# Fitting a Minibinder to a Deaminase Domain

A surface that mixes greasy and charged side chains poses an awkward chemical problem. A binder gains by covering the hydrocarbon, but it pays for every polar group it strips of water and leaves without a partner. Our target, a CMP/dCMP-type deaminase domain-containing protein, presents such a surface across a helix and the neighboring strands and loops.

Target sequence: MTARKTRPSWDEYFIELAQIVKKRSNCLRTAYGALIIKNYRIISTGYNGTPHGIKNCFDGGCERCAKREKGEIKTHEYQESCICIHAEQNAIIQAAYQGSSTKGGTMYSTISPCSSCAKMIINAGIKRFVYEKLHHDEEGIKLLQMAKVEILVK

The starting design is an 88-residue helical minibinder: GDRDELRELLERAKKLLYRVLRVLVQIADDDDDDDEYQERINDIARLIHKILRIIVEAEDTDDDDEFYEKFEEIRKLFKKLLKMLQSR

The predicted pose of the binder on its target:
């Protein structure tokens, strides 16, 4: 066995951590994870799921997600009735709840942002957004570009 | 002026790049876990983000030499993007 010569880059490392974070998602459909980093330290993490104190999504806590899984509605129908919180939103809220500043930070997410998350990312003072997989339409990415938030794909 | 025409081209380029991103999202289906297909989508998205960043830098500069340098870089990267979009 040869001596170790390389390590993953920081962005590779933190995207892998976001993949681990998503494993706690209670979402019926798809698991997502996010984390916020400053000075190579984790400020907060977030995964998607129902709000605190509400039944898990995969246990029926979100009626819209249950109907979509049964094929009673399509992916884009009744999105405003979904009570599940996005991983990015939960990461920002956890930082706020803990009293930790996100200013100047980097967010790592398993997916590209929706427009609502992009607005929060911008106003949280996050300066870099690194994601693994395109998922939402281009509006979130467009907002990040307008606000000069750096966007990378890993 | 000449620079004004090039700025208009950059605005049209941005609109096109966002539409390509929209198409990429639509073909990237939520339940698809084909790693090779996803890697191709990510390569295209990565190039689009780079082009968009350079467009913003070109729009922000007051230096004509810097503007034309960045415009030429944008042109080269667009050519690369078109080749990637034409391949299977």
């Amino acid at each position: 066995m040869t001596a170790r010569k390389t390590r993953p880059s920081w962005d590779e490392y933190f995207i892998e951590l976001a993949q681990i974070v998503k494993k706690r998602s209670n979402c019926l459909r798809t698991a997502y994870g996010a984390l916020i980093i400053k000075n190579y330290r984790i400020i907060s993490t977030g995964y998607n799921g129902t709000p605190h104190g509400i039944k898990n999504c995969f246990d029926g806590g979100c009626e819209r997600c249950a109907k979509r899984e049964k094929g009673e509605i399509k992916t884009h129908e009744y999105q405003e009735s979904c009570i599940c919180i996005h991983a990015e939103q939960n990461a920002i809220i956890q930082a706020a709840y803990q009293g930790s500043s996100t200013k100047g930070g980097t967010m790592y997410s398993t997916i590209s942002p929706c427009s609502s998350c992009a607005k929060m990312i911008i106003n949280a003072g996050i300066k870099r957004f690194v994601y693994e997989k395109l998922h939402h339409d281009e509006e979130g990415i467009k907002l990040l570009q307008m606000a000069k938030v750096e966007i990378l794909v890993k | 002026g000449d620079r004004d025409e090039l700025r208009e081209l950059l605005e049209r380029a941005k609109k096109l790049l966002y539409r390509v991103l929209r198409v990429l999202v639509q073909i990237a289906d939520d339940d698809d876990d084909d790693d090779e297909y996803q890697e191709r989508i990510n390569d295209i998205a990565r190039l689009i983000h780079k082009i968009l960043r350079i467009i913003v830098e070109a729009e922000d500069t007051d230096d004509d030499d810097e503007f034309y340098e960045k415009f030429e870089e944008i042109r080269k990267l667009f050519k690369k993007l078109l080749k990637m979009l034409q391949s299977r």

Nothing here has been tested at the bench, so all structures and binding effects are computed predictions.

Each mutant is compared with the parent, the best design so far. Residues numbered 131 and above are the target's; lower numbers and all mutations are the binder's.

## 1. L52M

Problem: L52, on the binder's second helix, rests against the target's Q145. Is L52M likely to hurt the interaction?

Solution: No, the predicted interaction stays about the same, and the parent stands. Methionine also leans on Q145, suggesting that either nonpolar chain can cover this spot.

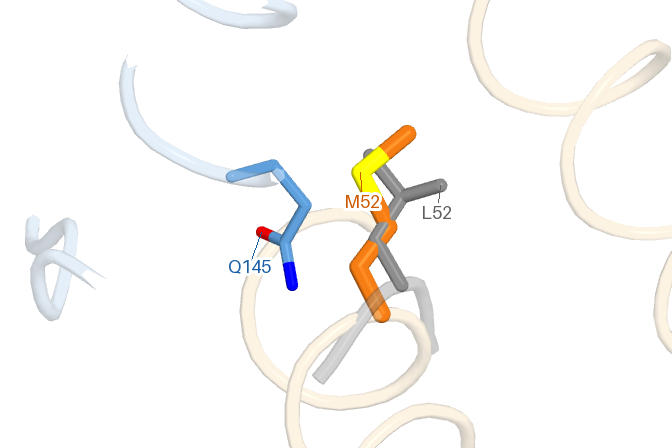
L52M beside Q145, with the old side chain in gray, the new one in orange and the target's residues in blue. Only one of the repeated predictions is pictured each time, with dashes for its possible hydrogen bonds; the discussion ignores those that don't recur across predictions.

## 2. R7K/Y18F/V25I/H49Y

Problem: On helix 1, R7 has no regular partner, Y18 lies against E138 and K142, and V25 meets L134, H136 and D137. On helix 2, H49 hydrogen-bonds to Y131 and nestles against it, I141 and I151. What is the predicted binding outcome of R7K/Y18F/V25I/H49Y?

Solution: A large reduction, and the mutant cannot be placed reliably on the target. Tyrosine may be too long for the niche H49 occupies, but four simultaneous mutations leave the blame uncertain.

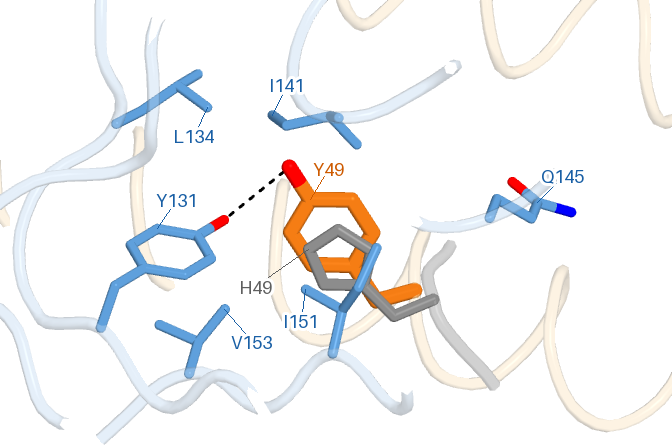
H49Y among the target's Y131, I141 and I151.

## 3. Y18Q/R46K

Problem: Y18 covers E138 and K142, while R46 on helix 2 hydrogen-bonds to the backbone of V153. Is Y18Q/R46K an upgrade?

Solution: No, it is predicted to be a severe downgrade, with no dependable binding mode. Glutamine lacks a broad aromatic face, and lysine is shorter than arginine, with fewer hydrogen-bond donors. Either loss could matter.

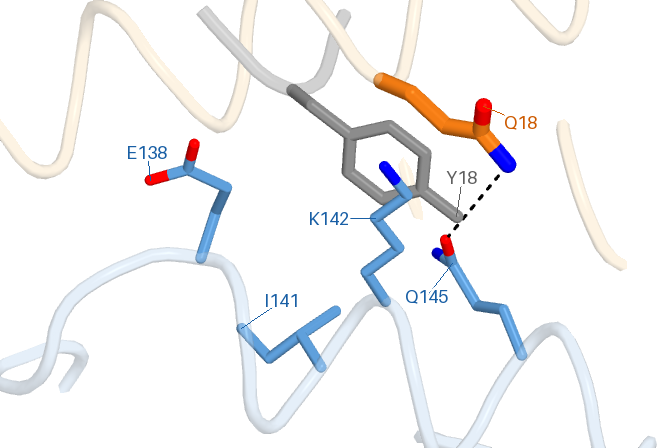
Y18Q near the target's E138 and K142.

## 4. V25I

Problem: V25 sits against L134, H136 and D137 in a target loop. Does V25I alone improve predicted binding?

Solution: Yes, and this mutant becomes the parent. Isoleucine touches L134, H135, D137 and E138, while the binder's D29 gains a hydrogen bond to H135. The extra carbon probably fills the space better while preserving valine's branched shape.

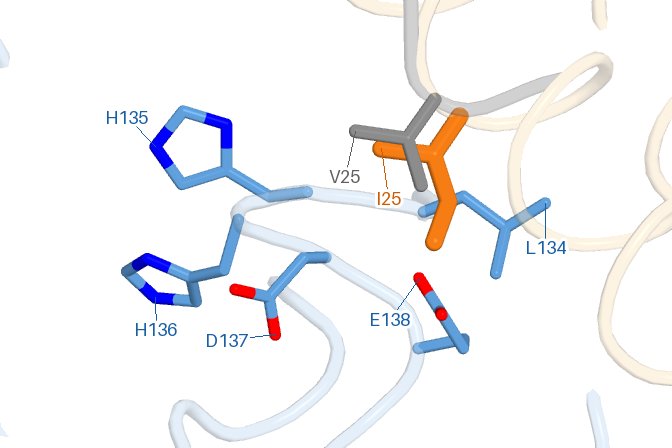
V25I against the target's L134 through E138.

## 5. R53H/D60N

Problem: On helix 2, R53 only grazes Q145, and D60 forms a salt bridge with K148. Relative to the parent, is R53H/D60N expected to bind tighter or looser?

Solution: Looser. H53 still just brushes Q145, and neutral N60 keeps only a faint contact with K148. The lost charge pair is the likelier cause, though it is not tested separately.

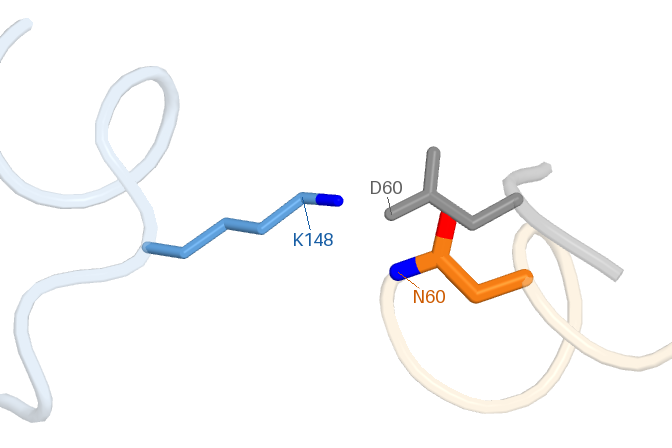
D60N beside the target's K148.

## 6. L21Q/R22Y/L24I/R53M

Problem: On helix 1, L21 skims E138 and I141, R22 lies along E138 in a salt bridge, and L24 touches L134. R53 grazes Q145. Would L21Q/R22Y/L24I/R53M be a step backward?

Solution: Yes, predicted binding worsens sharply, and no clear docked arrangement emerges. Removing the charge opposite E138 and putting a polar amide near I141 are both plausible causes.

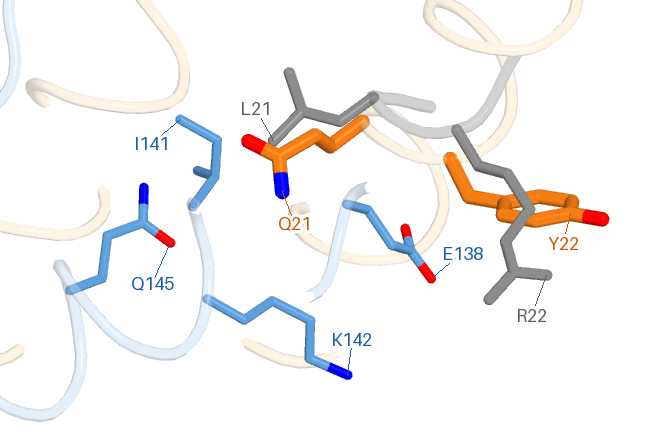
L21Q and R22Y facing the target's E138, I141, K142 and Q145.

## 7. K76R

Problem: K76 is on helix 3 and makes no lasting contact with the target. Is K76R likely to harm the interaction?

Solution: No, modelled binding holds about level, and the parent stays. Arginine keeps the positive charge and likewise stays off the interface.

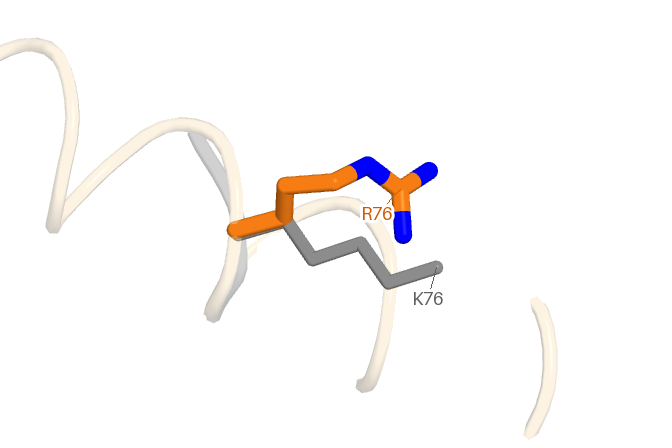
K76R, with no target residue close enough to be drawn.

## 8. I25Y/H49F

Problem: I25 fits against L134, H135, D137 and E138. H49 sits among Y131, I141 and I151, hydrogen-bonded to Y131. What does I25Y/H49F do to predicted binding?

Solution: It reduces it greatly, leaving the binder's placement uncertain. Tyrosine may crowd the target loop, and phenylalanine cannot make histidine's hydrogen bond. Both mutants that replace H49 fare badly, although neither changes it alone.

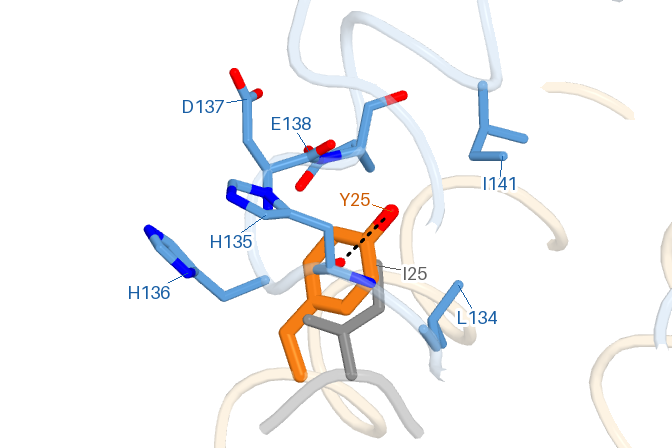
I25Y beside the target's L134 through E138 and I141.

## 9. K14N/T61E

Problem: Neither K14 on helix 1 nor T61 in the loop after helix 2 consistently reaches the target. Is K14N/T61E an upgrade?

Solution: Yes, a predicted upgrade, and it is our new parent. Neither new residue engages the target, yet L21 settles against I141, R53 meets K148, and H49 gains a hydrogen bond to Q145 involving the backbone. The binder may sit a little differently, but the contacts do not explain why.

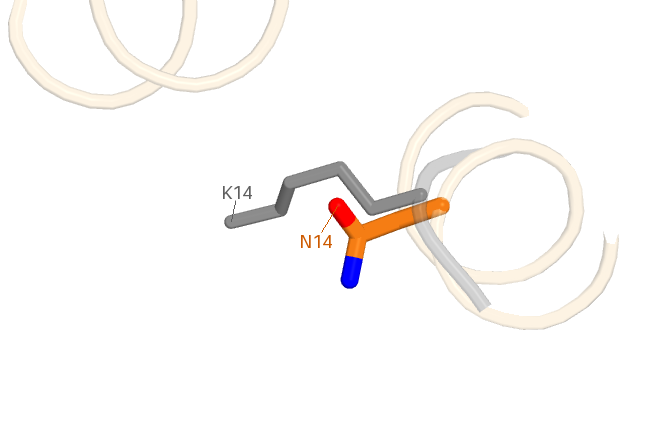
K14N, with no target residue near enough to show.

## 10. D29K/I41V/R53F/E57N

Problem: D29 on helix 1 hydrogen-bonds to H135. On helix 2, I41 brushes L134 and E57 has no regular partner. R53 now rests on K148 and hydrogen-bonds to Q145 and the V149 backbone. Does D29K/I41V/R53F/E57N improve binding?

Solution: Yes, according to the prediction, and all four mutations carry forward. K29 leans on H135 and forms a salt bridge with D137, while F53 spreads across K148, V149 and E150. V41 and N57 only graze L134 and K148, respectively.

Q145 trades its hydrogen bonds with H49 and R53 for new ones with N14 and Y18, whose side chain also settles against it. L24 lets go of L134, and I25 of H135. The new charge pair and aromatic coverage probably outweigh the losses, but no single mutation can claim the gain.

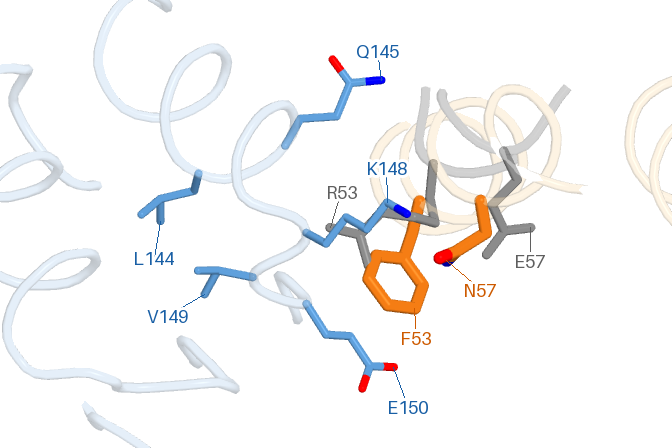
R53F and E57N near the target's Q145, K148, V149 and E150.

## 11. I25F/R46A/V56S/D60L

Problem: I25 contacts L134, H136, D137 and E138. Along helix 2, R46 lies against V153 and bonds to its backbone, V56 covers Q145 and K148, and D60 pairs with K148. Is I25F/R46A/V56S/D60L a tighter or a looser binder than the parent?

Solution: Much looser by prediction, with no trustworthy model of the complex. The mutant puts a bulky ring against the target loop while removing the side chains that supply a hydrogen bond, nonpolar cover and a salt bridge. Several of these may contribute.

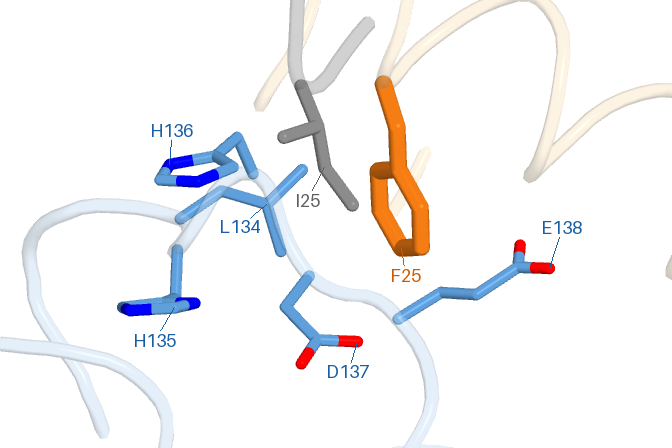
I25F against the target's L134 through E138.

## 12. R3M/Y18F

Problem: R3, near the start of helix 1, stays clear of the target. Y18 lies across E138, K142 and Q145 and hydrogen-bonds to Q145. Would R3M/Y18F be a step backward?

Solution: No, the prediction is more like standing still, so the parent remains. M3 finds no partner. F18 loses the hydrogen bond but keeps the packing and adds I141, perhaps an even trade. Elsewhere, K29 slips off H135, and R22 no longer sits near the like-charged K142.

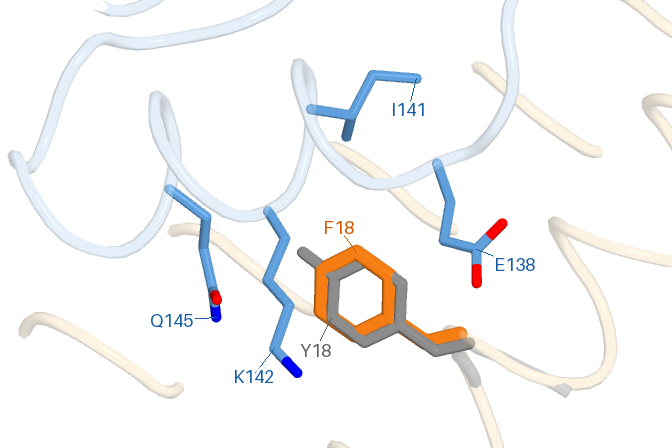
Y18F, from R3M/Y18F, with the target's E138, I141, K142 and Q145.

## 13. E11R/Y18F

Problem: E11 on helix 1 has no stable target contact, and Y18 again starts against E138, K142 and Q145. Is E11R/Y18F likely to hurt the interaction?

Solution: No, it is expected to stay much the same, and we keep the parent. R11 stays off the target, which probably explains why the charge reversal is tolerated. F18 again covers its old neighbors plus I141.

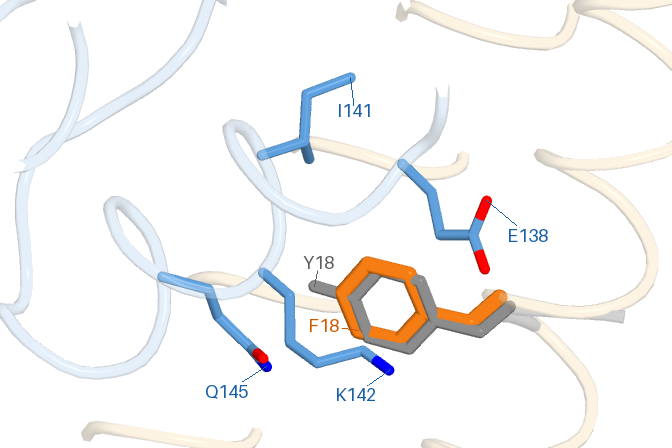
Y18F, from E11R/Y18F, against the target's E138, I141, K142 and Q145.

## 14. Y18F

Problem: Y18 offers both a ring for E138, K142 and Q145 and a hydrogen bond to Q145. What is the binding outcome of Y18F by itself?

Solution: No meaningful predicted shift, so tyrosine stays. F18 retains the packing and reaches I141, while K29 loses touch with H135. This isolates the hydroxyl as dispensable in this parent and suggests that the ring does most of the work.

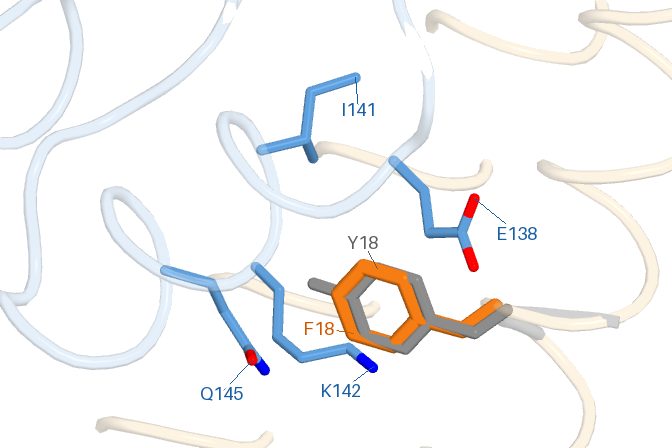
Y18F alone, with the target's E138, I141, K142 and Q145.

## 15. F53P

Problem: F53 extends from helix 2 over K148, V149 and E150. Is F53P an upgrade?

Solution: No, a predicted downgrade. Proline leaves those residues and only skims Q145. N14 and Y18 lose their hydrogen bonds to Q145, and Y18 stops resting against it. Proline lacks the backbone NH that a helix relies on, so distortion probably compounds the lost aromatic surface.

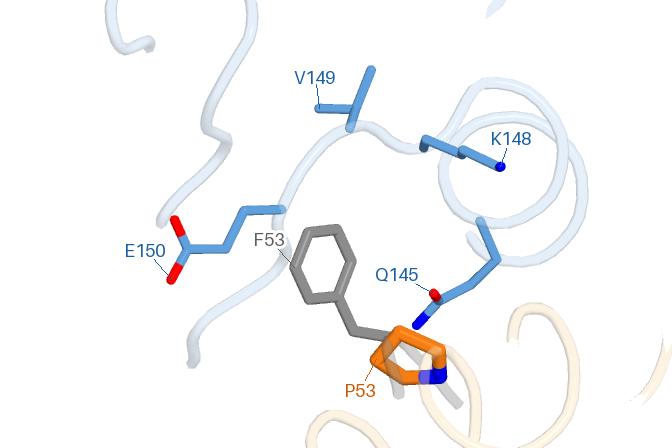
F53P near the target's Q145, K148, V149 and E150.

## 16. I25V/D32N/N42Q/D60E

Problem: I25 touches L134, H136, D137 and E138, and D32 in a binder loop grazes K133. N42 on helix 2 bonds to the E132 backbone and touches V153, while D60 pairs with K148. Does I25V/D32N/N42Q/D60E improve binding?

Solution: No, it makes predicted binding far worse. V25 no longer reaches E138, N32 leaves K133, and Y18 pulls away from Q145. Yet Q42 keeps its contacts, E60 keeps the salt bridge, and L24 regains L134. Undoing the helpful V25I probably contributes, but the contacts do not account for so large a drop.

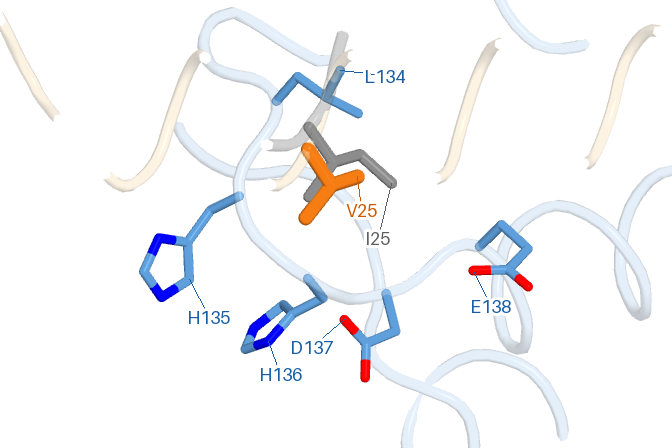
I25V beside the target's L134 through E138.

## 17. L6R/D32P

Problem: L6 on helix 1 makes no steady contact, and D32 only brushes K133. Compared with the parent, is L6R/D32P tighter or looser?

Solution: Neither; predicted affinity roughly matches, and the parent is retained. R6 stays off the target and P32 still brushes K133, while L24 regains L134 and K29 leaves H135. Proline is probably easier to accommodate in this loop than within helix 2.

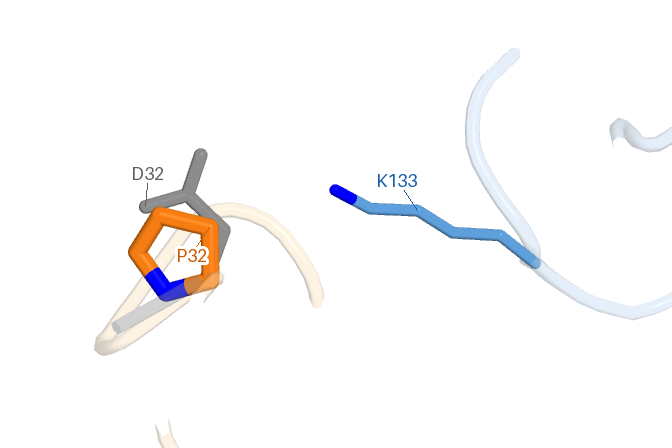
D32P beside the target's K133.

## 18. L9E/Y18F

Problem: L9 on helix 1 sits away from the interface, while Y18 covers E138, K142 and Q145 and hydrogen-bonds to Q145. Would L9E/Y18F be a step backward?

Solution: No, modelled binding hardly moves, and the parent stands. E9 has no target partner, F18 again adds I141, and K29 leaves H135. The mutant resembles Y18F alone, so L9E appears to matter little.

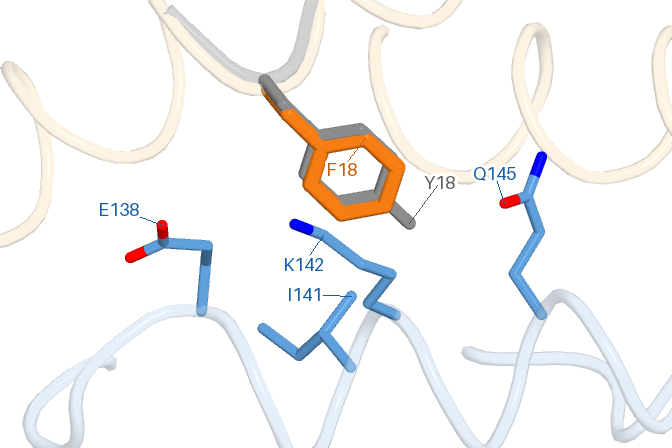
Y18F, from L9E/Y18F, against the target's E138, I141, K142 and Q145.

## What this target wants

The best design is mutant 10, which carries K14N/V25I/D29K/I41V/R53F/E57N/T61E relative to the start. It is predicted to bind far better than the starting design, with a confidently modelled interface.

Final sequence: GDRDELRELLERANKLLYRVLRVLIQIAKDDDDDDEYQERVNDIARLIHKILFIIVNAEDEDDDDEFYEKFEEIRKLFKKLLKMLQSR

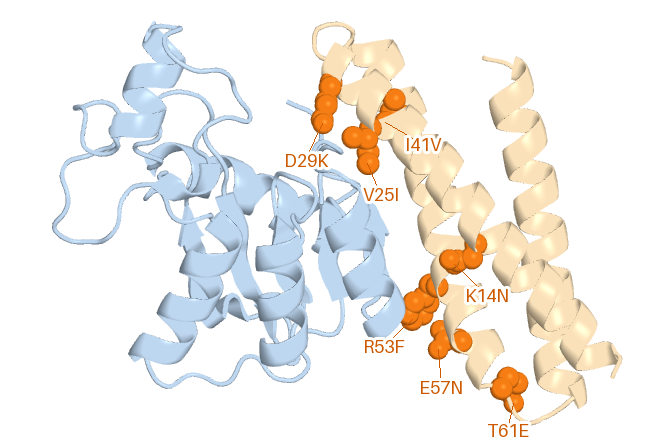
The whole final complex, with the target in pale blue, the binder in pale orange and the side chains that differ from the start as orange spheres.

On helix 1, the predictions favor isoleucine at 25, against the target's L134 loop, and accept either tyrosine or phenylalanine at 18, against the target helix. L21 and A28 add nonpolar cover over L134, with L21 also reaching I141. Positive charges at 22 and 29 meet E138 and D137, and N14 offers an amide to Q145.

On helix 2, the favored design uses N42 and R46 to hydrogen-bond to the target backbone at E132 and V153, and a compact, polar histidine at 49 to engage Y131. Leucine or methionine serves at 52. F53 and V56 cover the region around K148, whose charge is met by D60. Many of these preferences rest on modelled contacts and combined mutations, so they are less certain than those at 18, 25 and 52.

The predictions argue against proline at 53. More tentatively, they disfavor aromatic bulk at 25, larger rings at 49, losing the ring at 18, and removing the charges at 22, 46 or 60.